Ferroplasma DHNA aldolase family minibinder: going through the changes one at a time

Target, a dihydroneopterin aldolase family protein from Ferroplasma sp.: MLDPARKYFHCTDRERAIFEAGIKLGGIFHQYIGVPVNEGNIKEISRAIEKSVSVQPFVKHVSVEINLGGQSTSFQYTSLSGEMMDVRLTVEYNGQVVRAGMHYVQDLNYPLMYLEE
Starting binder, a 77-residue minibinder: GKDFKDLTLEEFAKIILKLADSGDFDAAWQLLTVLKELAKSEKPEVKPVRTKKGVLYVSNYTDENGVQRMRAALEKH

A model of the two together, with the target as the first chain:
Amino acid sequence: MLDPARKYFHCTDRERAIFEAGIKLGGIFHQYIGVPVNEGNIKEISRAIEKSVSVQPFVKHVSVEINLGGQSTSFQYTSLSGEMMDVRLTVEYNGQVVRAGMHYVQDLNYPLMYLEE
Amino acid sequence: GKDFKDLTLEEFAKIILKLADSGDFDAAWQLLTVLKELAKSEKPEVKPVRTKKGVLYVSNYTDENGVQRMRAALEKH
């Protein structure tokens, strides 16, 4: 595998894959929070995020859904927030596959970034 | 001036997706950033988005009914 940054990482390949998944989720959150969204644009915004993330290193799959909380906002807009986003991400580094995501967890009242098995 | 046309947020999102589909990710990101900035702005502003095919100028204004609007003008290379 060709990774010119490898010498800066002192970790296992699995640890590297987990780190990269975390960076990607953090990047999605920070780049897109605040974008004006409504019922009319959330599909295209979701697809644009997916396209932009899918070309980043080590990303094998990304799925983004934006949920406006069941109320119509098609005549006005709101700022995209973490509570509205449901992200699923698969990262692969040197054979190590990591599944991660971001989802609003009602019990925690928090848009949690998490690892799957 | 420039020939600005009113666009909806849906129309801007379609432009963002088209830029991403064509591989112009820098322009897609610029347009997202400009929309965030203009949505918060209390004053009329004009911001450029530099694409591979030209410059898209994006502007906000308040109409006669007090409604915030956004519009764009394309200047091809």

The site on the target is a mixed surface. One helix offers E44, I45, R47, A48, K51, S52 and V55; another stretch runs from H30, Q31 and Y32 through I33 to the strand residues G34, V35 and P36; loops add N38, G40, N41, F75 and Y77. The binder covers it mainly with two helices: helix 1 faces mostly the E44–S52 helix and nearby loops, and helix 2 faces mostly the Q31–P36 stretch. Nobody has measured binding here: structures and outcomes alike come from a prediction model. Each candidate below is compared with the best design so far.

1. The change is L32→V, in the middle of helix 2. Predicted binding is improved, and V32 is carried forward. The leucine packs against the target's Y32 and V35; the shorter valine keeps both and also reaches the target's Q31. Nearby, the side chain of binder K36 picks up a hydrogen bond to the backbone of the target's H30. A likely reason is that the smaller side chain lets the helix settle more comfortably here.

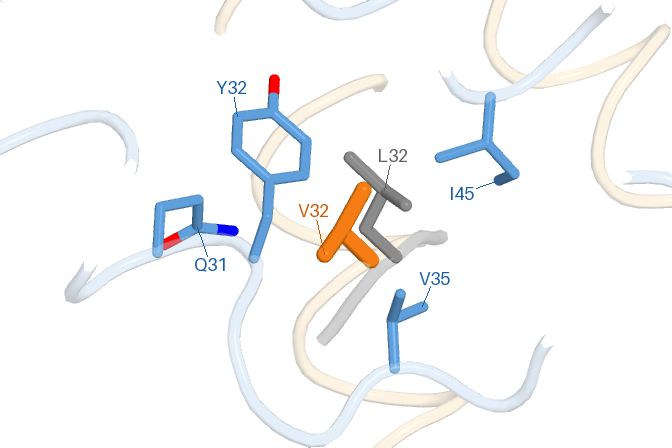
Close-up of L32→V, with the old side chain gray, the new one orange, and the target's Q31, Y32, V35 and I45 blue. Only one of the repeated predictions is pictured each time, with dashes for its possible hydrogen bonds; only those that persist from model to model count as bonds in the text.

2. Next come E10→Q/Q68→K, on helix 1 and strand 3. The model gives a predicted gain, so both changes stay. E10 sits against the target's G40 and N41 with its negative charge close to the target's E44. Q10 keeps the packing, and its side chain hydrogen-bonds to E44 and to the backbone of G40. Removing a like-charge clash probably helps. Residue 68 only grazes the target's Y77 before and after, but the two changes were not separated.

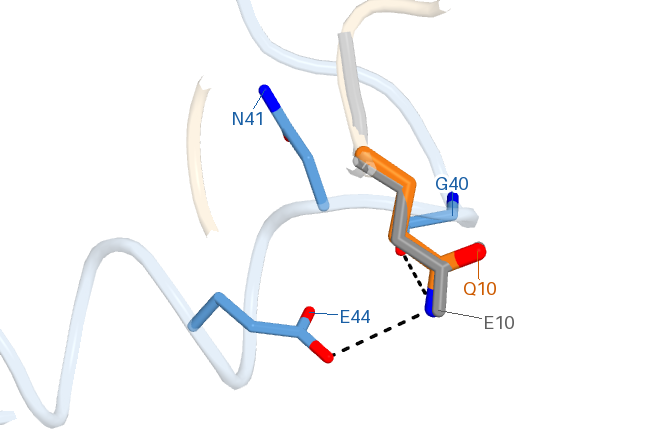
Close-up of E10→Q beside the target's G40, N41 and E44.

3. This candidate carries L9→P/A20→G, both on helix 1. Predicted binding is essentially unchanged, and the best design so far stands. L9 packs on the target's P36, N38, N41 and Y77. P9 keeps N38 and Y77, adds F75, and makes a hydrogen bond from its own backbone to N41. G20 loses the contact A20 has with the target's K51, while binder D21 gains a salt bridge to that lysine. Gains and losses may simply offset each other.

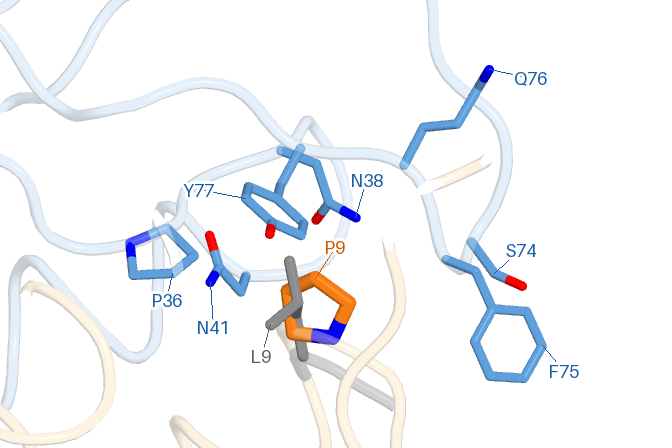
Close-up of L9→P with the target's P36, N38, N41, S74, F75, Q76 and Y77.

4. Four changes arrive together: Q10→K/L17→A/A20→F on helix 1 and K68→M on strand 3. The result is a predicted loss, and none is kept. K10 forms a salt bridge with the target's E44 but gives up the hydrogen bond to the G40 backbone. A17 no longer reaches the target's R47, though it touches A48 and K51. F20 trades K51 for S52, and M68 packs more firmly on Y77. The new salt bridge evidently does not rescue the set; lost bulk at position 17 may contribute, but nothing here isolates it.

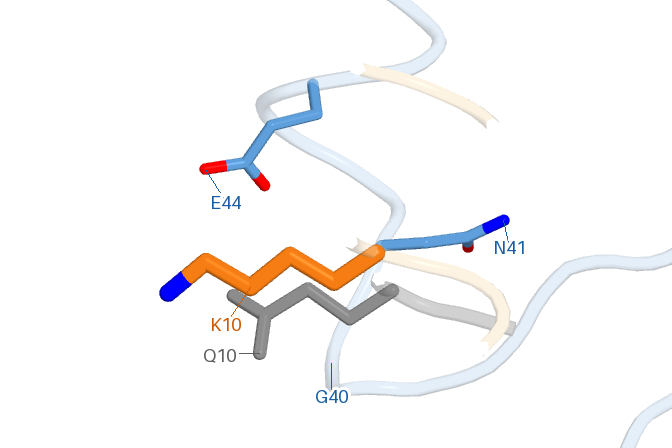
Close-up of Q10→K beside the target's G40, N41 and E44.

5. A20→V is tested alone, on helix 1. By the model, this binder is about as likely to bind as before, so A20 remains. The alanine packs on the target's K51; the valine keeps that and adds S52, and binder D21 now forms a salt bridge with K51. The added contacts look favorable, yet they don't translate into a predicted gain. Perhaps the extra surface covered is just too small to matter.

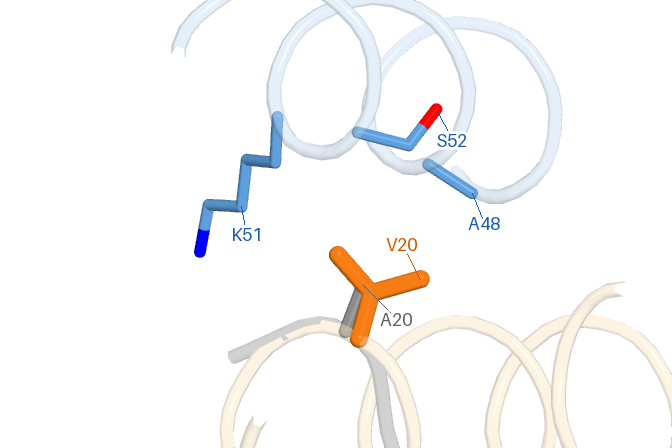
Close-up of A20→V with the target's A48, K51 and S52.

6. Here the changes are L9→F/A13→L on helix 1, V32→L on helix 2 and K68→E on strand 3. The model sees a large predicted loss, and all four are dropped. Before, L9 sits among the target's P36, N38, N41 and Y77, A13 fits against E44 and I45, and V32 covers Q31, Y32 and V35. Afterward the model can't place the binder with confidence, so the new contacts can't be read. Extra bulk at 9 and 13 may crowd the interface, but the blame can't be divided.

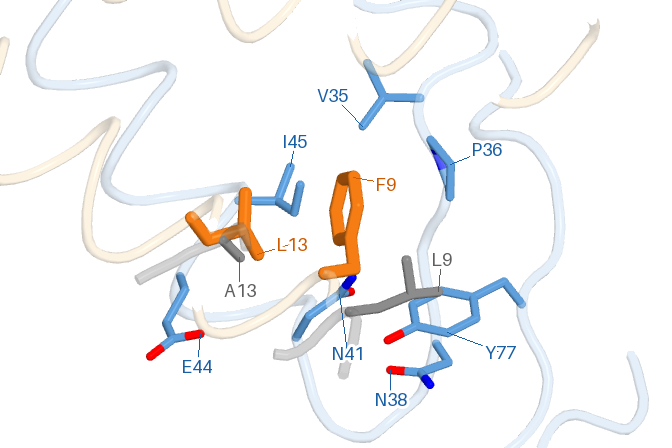
Close-up of L9→F/A13→L with the target's V35, P36, N38, N41, E44, I45 and Y77.

7. K36→R/A39→L alters helix 2 at two neighboring contact points. This candidate is much less likely to bind, by the model, and the best design so far is kept. The K36 side chain hydrogen-bonds to the backbone of the target's H30, Q31 and I33; R36 loses the H30 bond and the packing on V35. L39 still packs on P36 and Y77, but the hydrogen bond from the residue's backbone to Y77 is gone. The larger side chain at 39 may push the helix away, though the pair was tried only together.

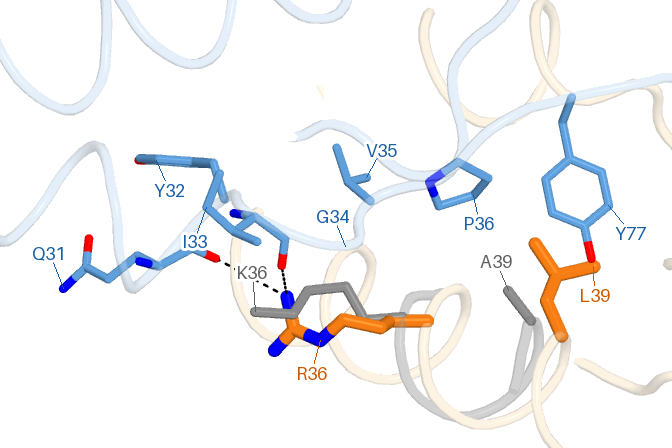
Close-up of K36→R/A39→L with the target's Q31, Y32, I33, G34, V35, P36 and Y77.

8. Q10→M/F25→Y changes one residue on each helix. Predicted binding is greatly reduced, and neither change is carried forward. M10 touches only the target's G40, losing N41 and the hydrogen bonds to E44 and the G40 backbone. Y25 keeps the target's S52 and V55 but drops K51. Methionine can't replace glutamine's side-chain hydrogen bonds, a plausible part of the loss, with Y25 an equally open suspect.

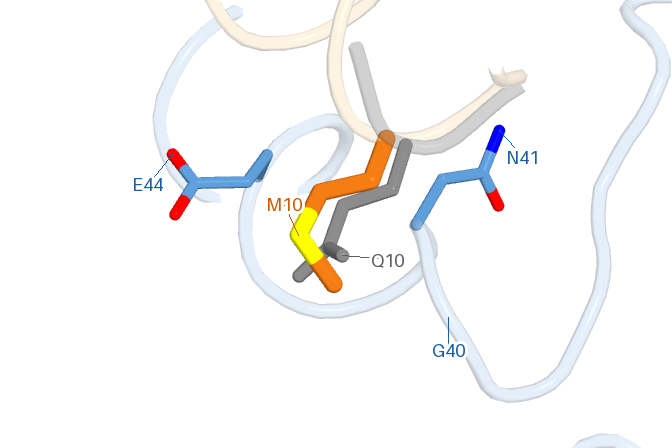
Close-up of Q10→M beside the target's G40, N41 and E44.

9. A single change, I16→L, on helix 1. It leaves predicted binding unchanged, so I16 stays. The isoleucine lies at the rim of the contact, brushing the target's I45 and A48; the leucine settles on A48 alone. The two side chains are equally greasy and similar in size, which probably explains the flat result.

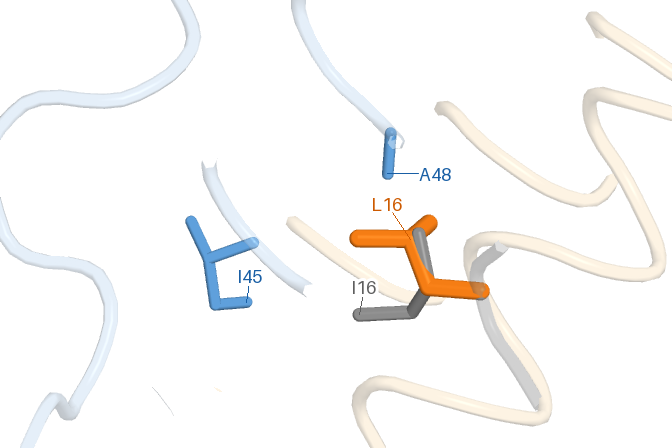
Close-up of I16→L with the target's I45 and A48.

10. Q10→H/I16→V/A20→M on helix 1 are combined with V32→P on helix 2. There is a large predicted loss, and the best design so far is untouched. H10 keeps hydrogen bonds to E44 and the G40 backbone, though not the packing on N41. V16 barely meets A48, and M20 spreads over the target's A48, K51 and S52. P32 keeps only the target's Y32, losing Q31 and V35. Proline fits poorly inside a helix, so it is a reasonable suspect, but not a proven one.

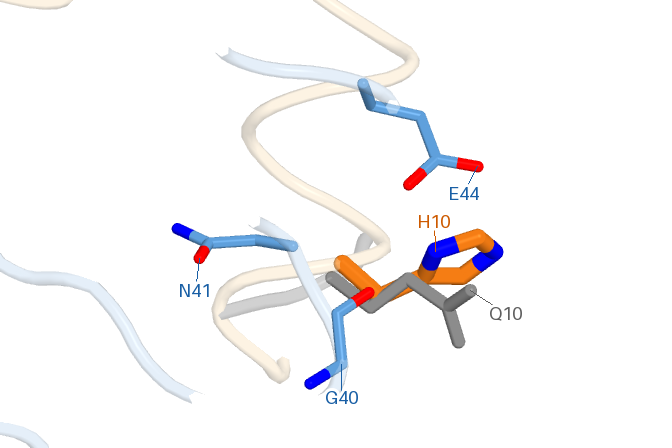
Close-up of Q10→H beside the target's G40, N41 and E44.

11. H77→N replaces the last residue of the chain, in a loop. Predicted binding doesn't move, and H77 is retained. Neither side chain has a steady contact with the target, which fits the lack of effect.

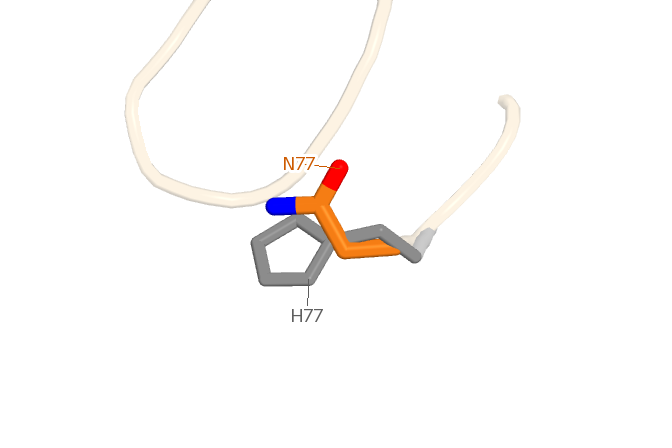
Close-up of H77→N, with no target residue close enough to be drawn.

12. This set is F12→L/A20→V/D21→E on helix 1 plus M70→F on strand 3. The candidate is more likely to bind, by the model, and all four changes are carried forward. L12, like F12, makes no steady contact. V20 adds the target's S52 to K51, E21 packs on K51 where D21 barely reached it, and F70 gains packing on Y77 where M70 had none. A20→V was neutral alone, so the gain probably needs at least one of the others; aromatic F70 meeting aromatic Y77 is one candidate explanation.

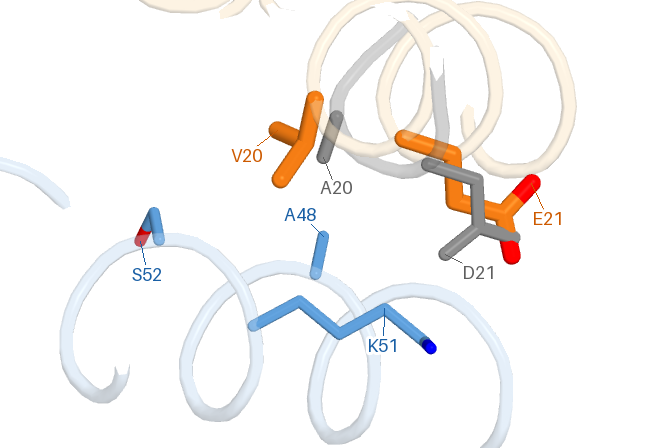
Close-up of A20→V/D21→E with the target's A48, K51 and S52.

13. I16→W/E21→W on helix 1 join K36→V on helix 2 and K68→L on strand 3. The model returns a large predicted loss, and the set is rejected. The whole binder shifts: W16 now lands on the target's G26, W21 on P111, V36 on I23 and L68 on C11. K36 had held the backbone of H30, Q31 and I33 through its side chain, and valine can't make those hydrogen bonds. That may help unseat the binder, but with four changes it remains a guess.

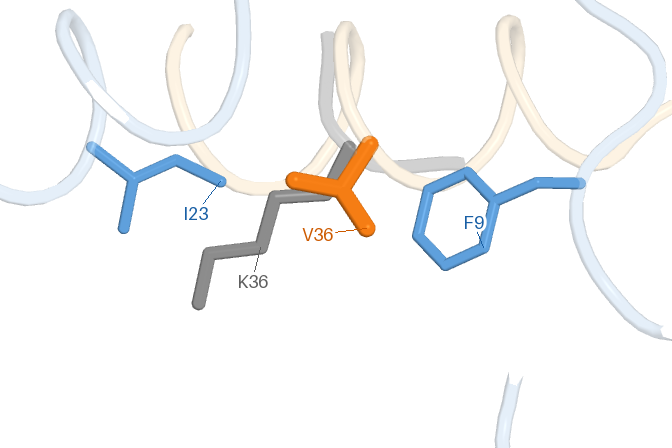
Close-up of K36→V, the old binder laid onto the new pose, with the target's F9 and I23.

14. K40→R/A73→V touches the end of helix 2 and strand 3. Predicted binding stays level, so the originals remain. None of these side chains, old or new, has a steady contact with the target, and K40→R also preserves the positive charge.

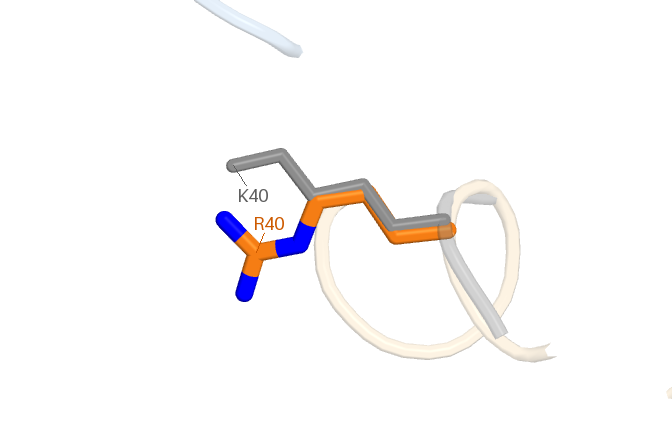
Close-up of K40→R, with no target residue close enough to be drawn.

15. V34→A/K40→R stays on helix 2. Again there is no real predicted change, and the best design so far holds. V34 and K40 don't steadily contact the target, nor do their replacements. Trimming V34 to alanine therefore costs no interface contact.

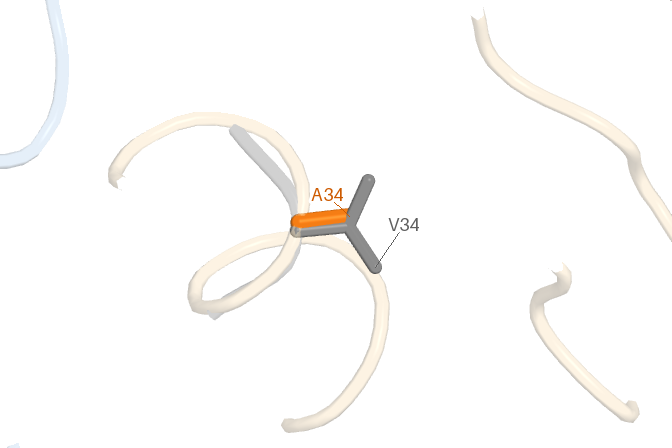
Close-up of V34→A, with no target residue close enough to be drawn.

16. Q10→F/E21→P are both on helix 1. Predicted binding is sharply reduced, and neither is kept. Q10 had hydrogen-bonded to the target's E44 and the G40 backbone, and E21 had packed on K51. With F10 and P21 the model finds no placement it trusts, so no new contacts can be described. Phenylalanine can't make glutamine's side-chain hydrogen bonds, and proline tends to break helices; either could be responsible.

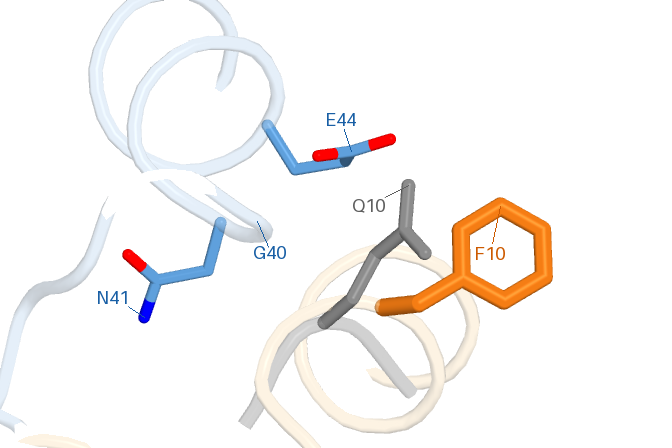
Close-up of Q10→F, the variant laid onto the earlier design's pose, with the target's G40, N41 and E44.

The best design overall is the one from candidate 12, combining L32→V, E10→Q/Q68→K and F12→L/A20→V/D21→E/M70→F. Its predicted binding is far better than the starting binder's, with a confidently modelled interface.

Final design: GKDFKDLTLQELAKIILKLVESGDFDAAWQLVTVLKELAKSEKPEVKPVRTKKGVLYVSNYTDENGVKRFRAALEKH

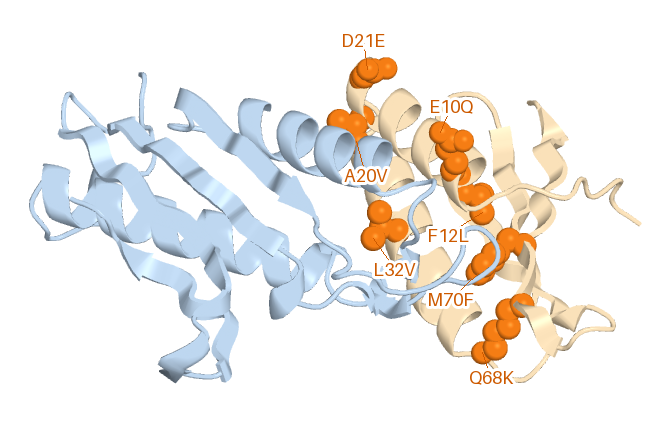
The whole final complex, target pale blue and binder pale orange, with side chains that differ from the start shown as orange spheres.

What this target wants, as far as the predictions go:

Near the target's G40 and E44, they favor a neutral side chain at position 10 that can hydrogen-bond, and glutamine does this best so far. Glutamate brings like charge; lysine, methionine, histidine and phenylalanine all appeared in losing sets, though never alone.

Against the target's Y32 and V35, position 32 favors valine, and its advantage over leucine is the clearest single-change result here. Proline there is best avoided. Lysine at 36 reaches the backbone of H30, Q31 and I33, and both replacements came in poor sets. Next to P36 and Y77, keep alanine at 39 and leucine at 9; proline at 9 was tolerated, while phenylalanine sat in a failed set.

Along the target's E44–V55 helix, the predictions favor alanine at 13, leucine at 17 and phenylalanine at 25. Position 20 accepts small side chains, and an acidic residue at 21 suits K51. Phenylalanine at 70 adds contact with Y77, but its own share of the gain is unknown, as is that of lysine at 68.

Avoid stacking bulky or helix-breaking changes on the contact face. Positions 34, 40, 73 and 77 don't touch the target and tolerated the conservative changes tried, so they are better places to adjust other properties than to look for affinity.